# Nanobody design review: a predicted *Actinomyces* acetyltransferase

The starting design is a 121-residue nanobody (VHH) that lies across a helix and a neighbouring strand of the target, a predicted acetyltransferase from *Actinomyces*, possibly one domain of it. Every structure and outcome here is computed, and none is measured.

Target: MFADMDGTSTEHLREATAAWVEAALASAEHRIVVVEVDGDVVSCAMARLEHGAPAPSCPSGTSAVIFTVVTRRHARGRGYARRCLEALLEWAADRADRADLQASDQGASLYASLGFAPAAYRSMRRPLDG

Starting design: QVQLQESGGGLVQAGGSLRLSCAASGTIDRILLMGWYRQAPGKEREFVAAIVGSSLTVYADSVKGRFTISRDNAKNTVYLQMNSLKPEDTAVYYCAVLLKDRRGVLNEPYWGQGTQVTVSS

The predicted pose of the binder on its target:
């Protein structure tokens, strides 16, 4: 979803940056990795730990949720998103039993090459009204 | 390893201007982000503005067009020019700095002590 955004717009990068600034300043349970070229942030990936009940696919109950992966359009195809994700997965390996993300079509082949596979169960959502 | 010193707060009438500054010292060679947050009495701390890398600026919607963030890289100092101030801008303003390591991994943020901005009507 966020990875599906057209990366050619400076406004889209600014909005993604605002979101990850808040995450970066929150708590130690977040991890943020960037690639910077000549003072310009060209790629960013973010994860957080989520703690739940133990399950067969996640015995500790702790998973790493990757919720932001973005690369500027002019910087795509150079392995920057992969570098960010590899660093996140290294961080997660000592802290969680599973890493989760929602894959865009644009990112699906990258995630598959890093060992992600479709979840066993489908995601379902219900809006909650006040 | 990083020390932050905010200055420039004070009391000002609505419609007025203030300029905040925050100087970073210590182990500052890998600063990725410098920015400002604020906290009003009884409210959560909220984002105001930040500079990421050398020139990418980001603003909260509530301050766009009124506040301008800038950075003097030689002094490792960030500035927040606040124009057209409103009573709802009254808060303690905190400077925040994020460092990254050589792999691009960000560390926990460093926070300043805060500087009070009071806007009277």
């Amino acid at each position: 979803m966020f990875a599906d955004m057209d990366g050619t717009s400076t406004e889209h990068l600014r909005e993604a940056t605002a979101a990850w600034v808040e995450a970066a300043l929150a708590s130690a349970e977040h991890r943020i990795v960037v690639v910077e070229v000549d003072g310009d942030v060209v790629s960013c990936a973010m994860a957080r730990l989520e703690h739940g009940a133990p399950a067969p696919s996640c015995p500790s109950g702790t998973s790493a949720v990757i919720f932001t992966v973005v690369t500027r359009r002019h910087a795509r195809g150079r392995g920057y998103a992969r570098r960010c994700l590899e660093a996140l997965l290294e961080w997660a390996a000592d802290r969680a039993d599973r890493a989760d993300l929602q894959a865009s079509d644009q990112g699906a082949s990258l995630y598959a090459s890093l060992g992600f596979a479709p979840a066993a169960y489908r995601s379902m959502r219900r809006p909650l009204d006040g | 390893q990083v020390q932050l010193q905010e200055s420039g707060g004070g009391l000002v009438q609505a419609g007025g201007s203030l300029r905040l500054s925050c100087a970073a010292s210590g182990t500052i060679d890998r600063i990725l982000l410098m920015g400002w947050y604020r906290q009003a009495p009884g409210k959560e701390r909220e984002f105001v503005a930040a500079i990421v890398g050398s020139s990418l600026t980001v603003y909260a919607d509530s301050v766009k067009g009124r506040f301008t963030i800038s950075r003097d890289n030689a002094k490792n100092t960030v500035y927040l020019q606040m124009n057209s101030l409103k009573p709802e801008d009254t808060a303690v303003y905190y400077c925040a700095v994020l460092l990254k390591d050589r792999r691009g991994v960000l560390n926990e943020p460093y926070w300043g002590q805060g500087t009070q901005v009071t806007v009277s009507s």

Residues are numbered sequentially along each chain, without an antibody scheme. In CDR3, Gly104 and Leu106 form backbone hydrogen bonds with target Val34 and Ile32, while Lys100 and Arg103 make salt bridges with target Glu36 and Glu90. Binder Leu32 and Val52 rest against target Trp20, and framework Tyr37 and Trp111 cover target Leu25.

## 1. Ser54→His + Thr57→Trp + Lys100→Phe + Gly104→Ile

This step ranks worse than the start. No reliable pose emerges. Phe100 cannot keep the salt bridge to target Glu36, and Ile104 adds bulk where the binder's backbone meets target Val34. Either could hurt, but their effects cannot be separated from the CDR2 mutations.

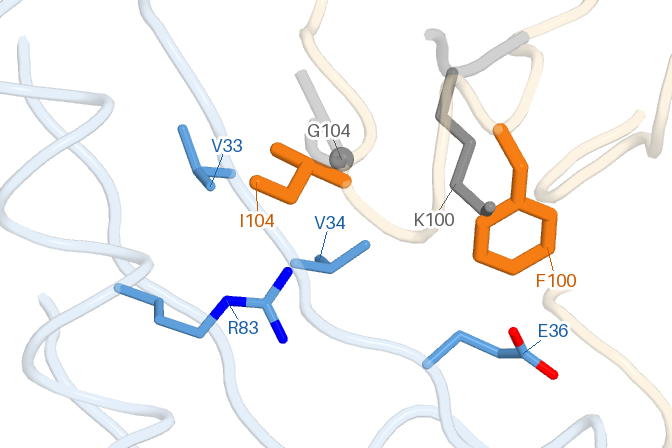
Gly104→Ile and Lys100→Phe near target Val34 and Glu36, with old side chains gray, new ones orange and target residues blue. Here and below, any dashes link polar atoms that lie close in one sampled model; a bond that most other predictions lack is treated as absent in the text.

## 2. Gly104→Val

Alone, this mutation ranks worse. The binder's placement becomes uncertain. Glycine hydrogen-bonds to target Val34 through its backbone, and a branched side chain may restrict the conformation that this pairing needs.

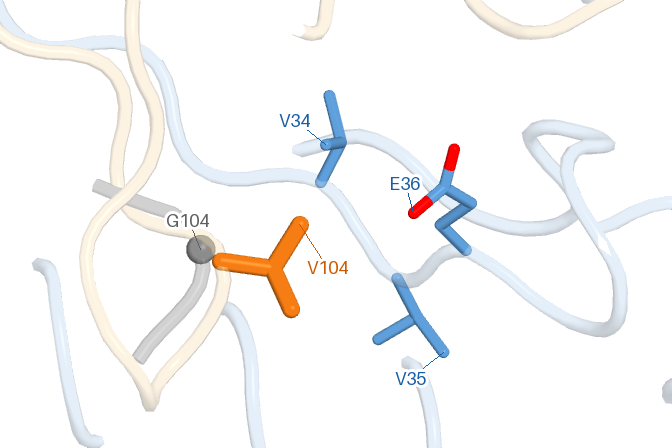
Gly104→Val beside target Val34, Val35 and Glu36.

## 3. Leu33→Ile + Glu108→Met

The pair ranks worse. In the start, Leu33 of CDR1 only grazes target Trp20, and Glu108 of CDR3 only grazes target Ala28. Such slight contacts do not explain why the variant lacks a dependable pose.

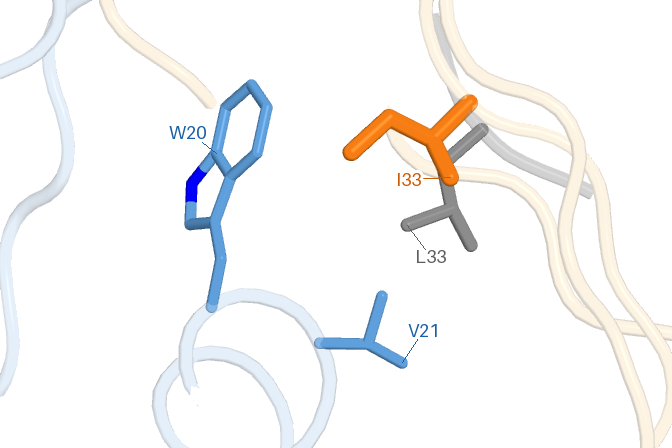
Leu33→Ile near target Trp20 and Val21.

## 4. Leu33→Tyr + Val52→Tyr + Arg103→Leu + Glu108→Ile

This combination ranks far worse, and the complex is no longer placed with confidence. Two large rings replace aliphatic side chains near target Trp20, possibly crowding it, while Leu103 gives up the charge that pairs with target Glu90. The start remains the running best.

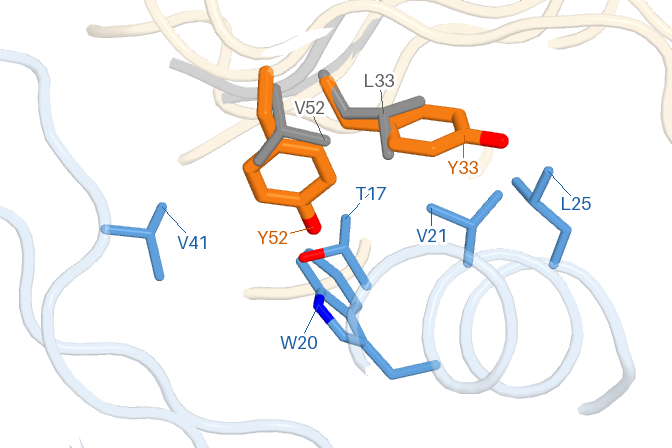
Val52→Tyr and Leu33→Tyr, laid onto the earlier pose near target Trp20, Val21 and Val41.

## 5. Ile28→Thr + Ser54→Arg + Leu56→Tyr + Ala96→Trp

These mutations rank better and become the running best. The pose shifts. In CDR2, Arg54 keeps serine's backbone hydrogen bond to target Gly39, and adds a salt bridge to target Asp40 and a hydrogen bond to the backbone of target Asp38. A long cation suits this acidic turn.

Tyr56 exchanges leucine's packing against target Leu13 for a hydrogen bond to target Arg14. Trp96 reaches target Glu22, where alanine had no stable contact, although binder Trp111 leaves target Leu25. Thr28, like the isoleucine before it, has no lasting contact. The gain belongs to the whole set.

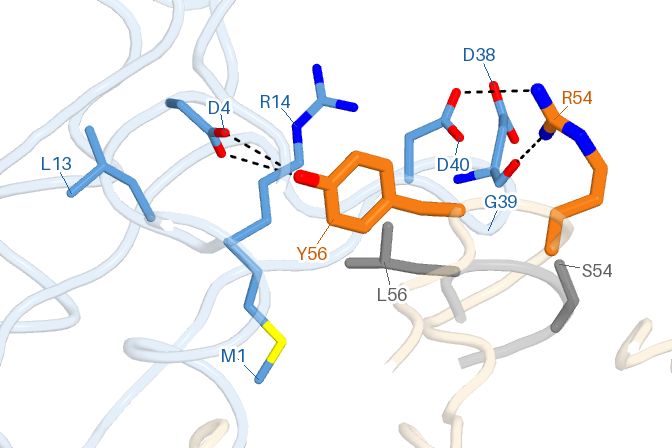
Leu56→Tyr and Ser54→Arg with target Arg14, Asp38, Gly39 and Asp40.

## 6. Tyr56→Val + Gly104→Ala + Val105→Leu + Leu106→Glu

The result ranks far worse than the running best. No pose can be trusted. Binder Leu106 had nestled among target Phe2, Leu25, Ile32 and Val34, a hydrophobic patch poorly suited to a carboxylate. Val56 also loses the hydroxyl available to target Arg14, and both other mutations enlarge residues along the target strand, so several causes are plausible.

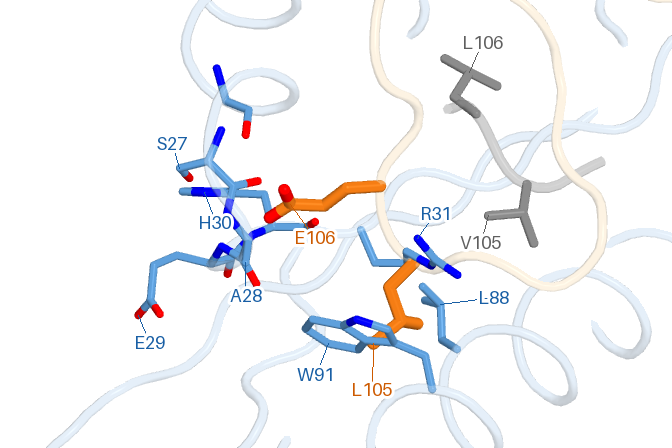
Leu106→Glu and Val105→Leu, laid onto the earlier pose near target Ala24, Ala28 and Arg31.

## 7. Leu98→Ala + Glu108→Lys

This CDR3 pair ranks better and is carried forward. Ala98 gives up most of leucine's contact with target Leu25, and Lys108 merely brushes target Leu25 and Ala26. The gains appear in CDR1: Arg30 forms a salt bridge with target Glu36, and Leu32 settles against target Glu36 and Val41, while contacts near the target's N-terminus are lost. A smaller residue may let the binder reseat, or lysine may suit the acidic surface.

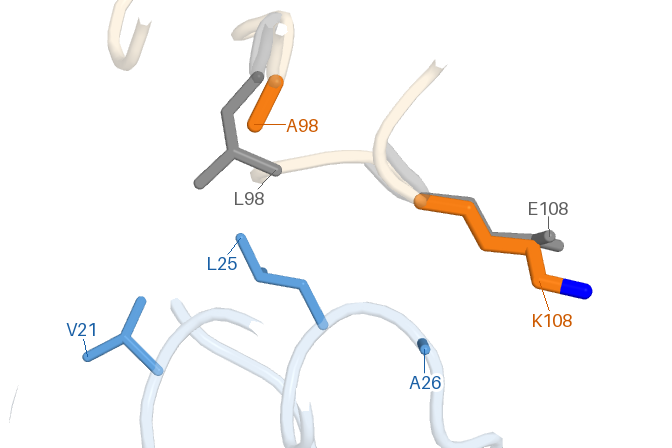
Glu108→Lys and Leu98→Ala near target Val21, Leu25 and Ala26.

## 8. Arg103→Pro

With proline here, the design ranks far worse and has no convincing pose. The salt bridge to target Glu90 becomes impossible, and the backbone is constrained just before the binder's strand pairing. Either effect could account for the drop.

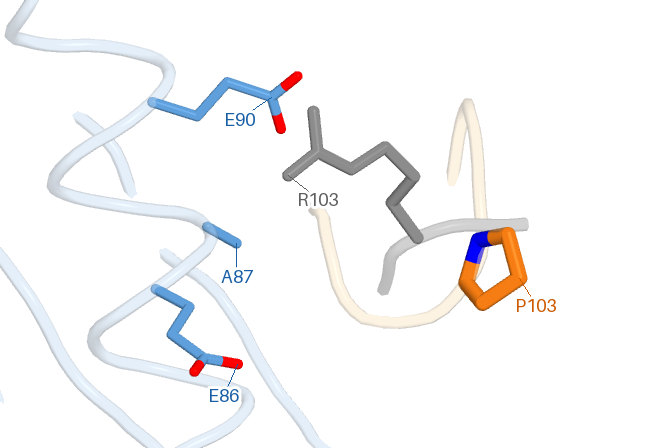
Arg103→Pro near target Glu86, Ala87 and Glu90.

## 9. Leu32→Arg + Arg54→Thr

The variant ranks far worse. Its docking is unresolved. Arg32 brings charge to a spot where leucine lay against target Val34, Glu36 and Val41, which is partly hydrophobic despite the acid. Thr54 cannot replace arginine's salt bridge to target Asp40.

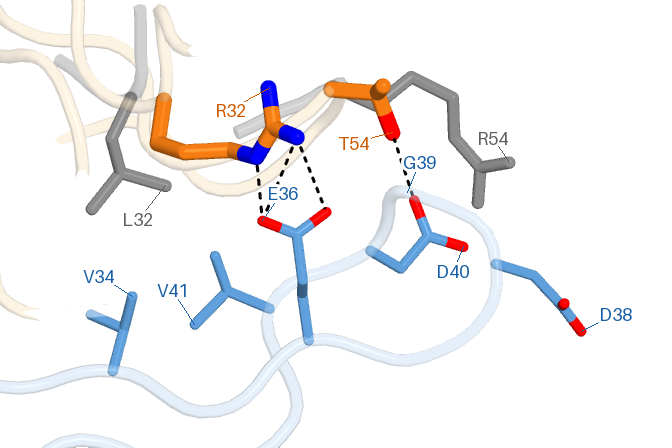
Arg54→Thr and Leu32→Arg near target Val34, Glu36, Asp40 and Val41.

## 10. Leu33→Ile

On its own, this mutation ranks better and joins the running best. Leucine only skimmed target Val21, whereas isoleucine lightly touches target Met1, Phe2, Val21 and Leu25. Binder Tyr56 also gains packing against target Arg14, suggesting a subtle improvement in fit. The same mutation appeared in step 3, but with Glu108→Met and before the pose shifted, so context may explain the difference.

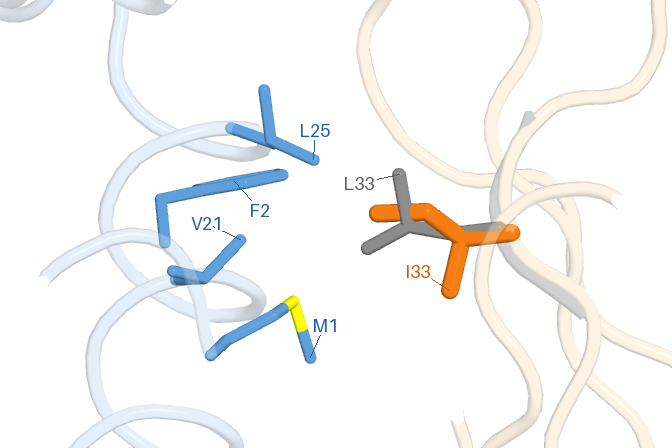
Leu33→Ile among target Met1, Phe2, Val21 and Leu25.

## 11. Gly53→Ile

Adding this CDR2 side chain ranks far worse. Where glycine made only faint contact, isoleucine presses against target Glu36, Gly39, Asp40 and Val41. Yet binder Arg54 loses its hydrogen bond to target Asp38, Leu32 leaves target Val41, and Val52 leaves target Phe2. The new bulk seems to displace useful neighbours.

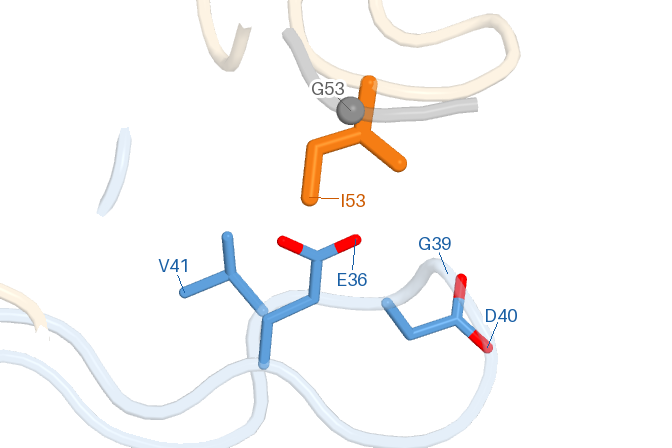
Gly53→Ile against target Glu36, Gly39, Asp40 and Val41.

## 12. Tyr56→Lys + Trp96→Phe

Together these rank far worse. Tyr56 had packed against target Met1 and Arg14 and hydrogen-bonded to target Asp4 and Arg14. Lysine keeps none of this and sits near the like charge of target Arg72. The smaller Phe96 no longer holds target Glu22, and binder Pro109 loses target Ala26. Both mutations may contribute.

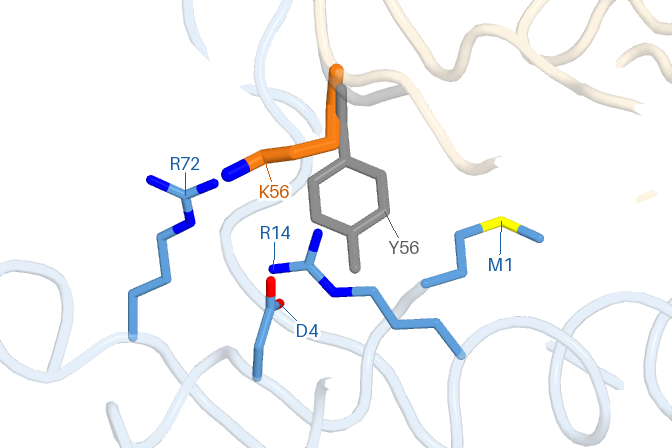
Tyr56→Lys near target Met1, Asp4, Arg14 and Arg72.

## 13. Leu32→Ile + Asn107→Ser

The design ranks better with this pair and becomes the running best. Binder Ile32 keeps contact with target Glu36 but not Val41, and Ser107 stays as marginal to target Leu25 as asparagine was. Elsewhere, Trp96 gains target Leu25 and Pro109 gains target Glu22. This closer fit to the helix may outweigh the loss of Lys100's salt bridge to target Glu36 and of Ala60's contact with target Glu15.

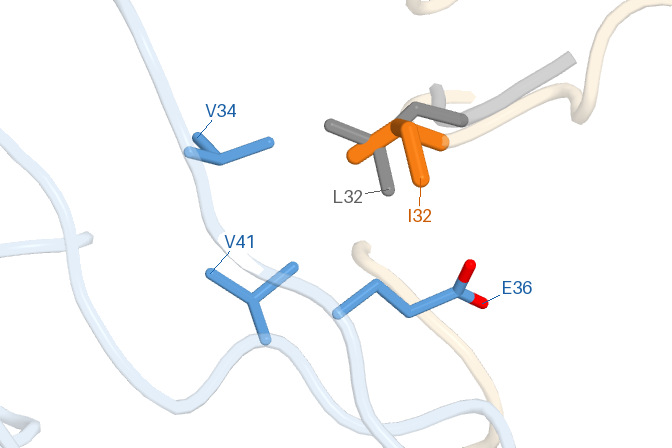
Leu32→Ile near target Val34, Glu36 and Val41.

## 14. Arg54→Gln + Gly104→Arg

This step ranks worse. Gln54 still touches target Gly39 but loses arginine's hydrogen bonds and its salt bridge to target Asp40. Arg104 preserves the backbone bond to target Val34, so a side chain here need not break that pairing, but it lies against the similarly charged target Arg83. The return of binder Lys100's salt bridge to target Glu36 does not compensate.

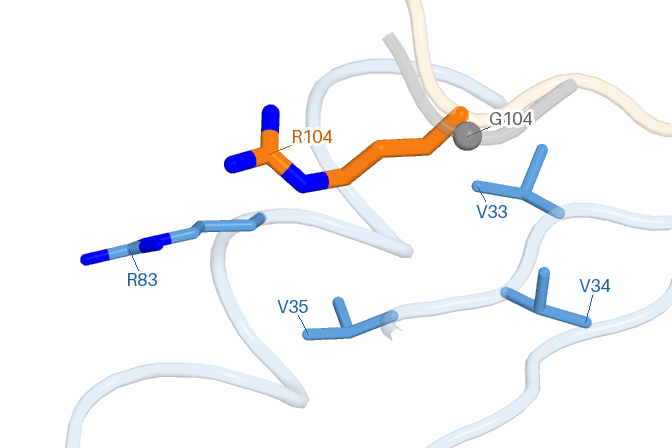
Gly104→Arg beside target Val33, Val34, Val35 and Arg83.

## 15. Val52→Phe + Pro109→Phe

The two phenylalanines rank far worse, leaving the pose undetermined. Binder Pro109 had fitted against target Glu22, Leu25 and Ala26, while Val52 lay just within reach of target Met1 and Val41. Either site may lack room for an aromatic ring, and replacing proline may also loosen CDR3.

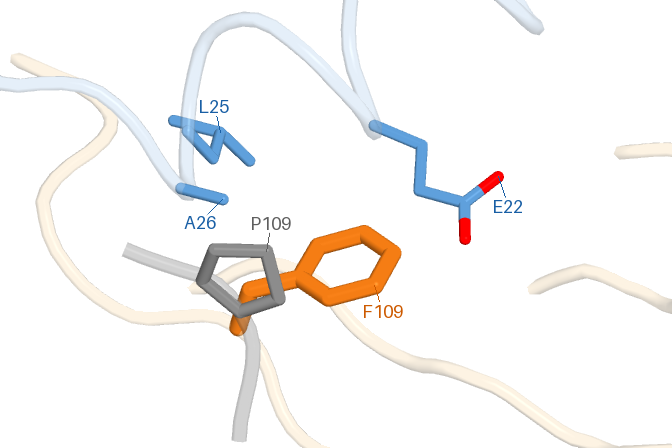
Pro109→Phe near target Glu22, Leu25 and Ala26.

## 16. Ala98→Tyr

Tyrosine at this position ranks far worse. Unlike alanine, it packs against target Val21 and Leu25 and hydrogen-bonds to the backbone of target Glu22. However, binder Trp96 loses target Glu22 and Leu25, and framework Phe47 loses target Glu15, even as Lys100 regains target Glu36. The ring appears to gain its contacts at the expense of the wider fit to the helix.

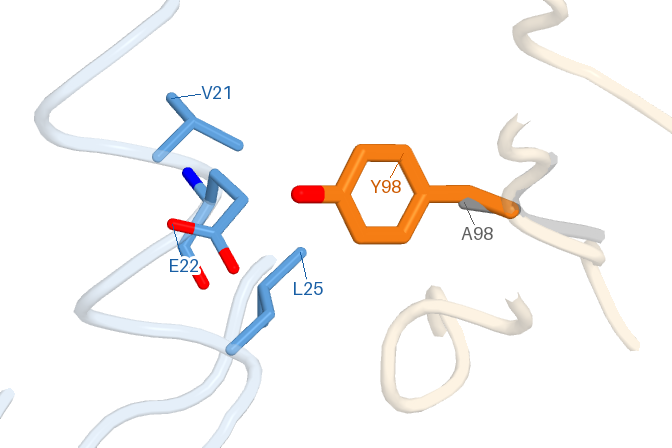
Ala98→Tyr against target Val21, Glu22 and Leu25.

## The final design and what the target wants

The overall best comes from step 13 and carries the mutations of steps 5, 7, 10 and 13. It ranks far better than the start, with a confidently predicted interface.

Final design: QVQLQESGGGLVQAGGSLRLSCAASGTTDRIIIMGWYRQAPGKEREFVAAIVGRSYTVYADSVKGRFTISRDNAKNTVYLQMNSLKPEDTAVYYCWVALKDRRGVLSKPYWGQGTQVTVSS

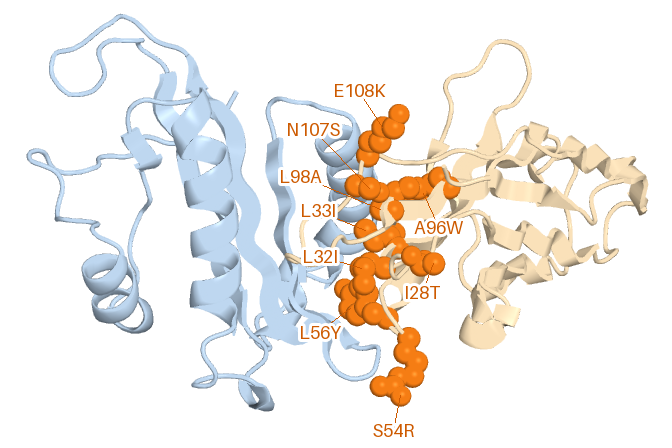
The final complex, with the target pale blue, the binder pale orange and side chains that differ from the start shown as orange spheres.

The predictions favor a CDR3 that pairs its backbone with the target strand at Ile32 and Val34, using glycine at binder position 104 and hydrophobic Val105 and Leu106. Around it, they favor cations facing target acids: Arg30 with Glu36, Arg54 with Asp40, and Arg103 with Glu90. Binder Tyr56 supplies both a ring and a hydroxyl for target Met1, Asp4 and Arg14.

On the target helix, the favored surface is broad and largely nonpolar. Binder Trp96 and Pro109 cover target Glu22 and Leu25, supported by framework Tyr37, Phe47 and Trp111, with isoleucines at binder positions 32 and 33 nearby. Many of these preferences come from combined mutations and remain tentative individually.

The clearest things to avoid in these models are bulk at binder positions 53 and 98, valine at 104 and proline at 103. Less certainly, the predictions disfavor aromatics at 52 and 109, charge at 32 and 106, and cations near target Arg72 or Arg83. Added contacts appear to help only when the surrounding interface can accommodate them.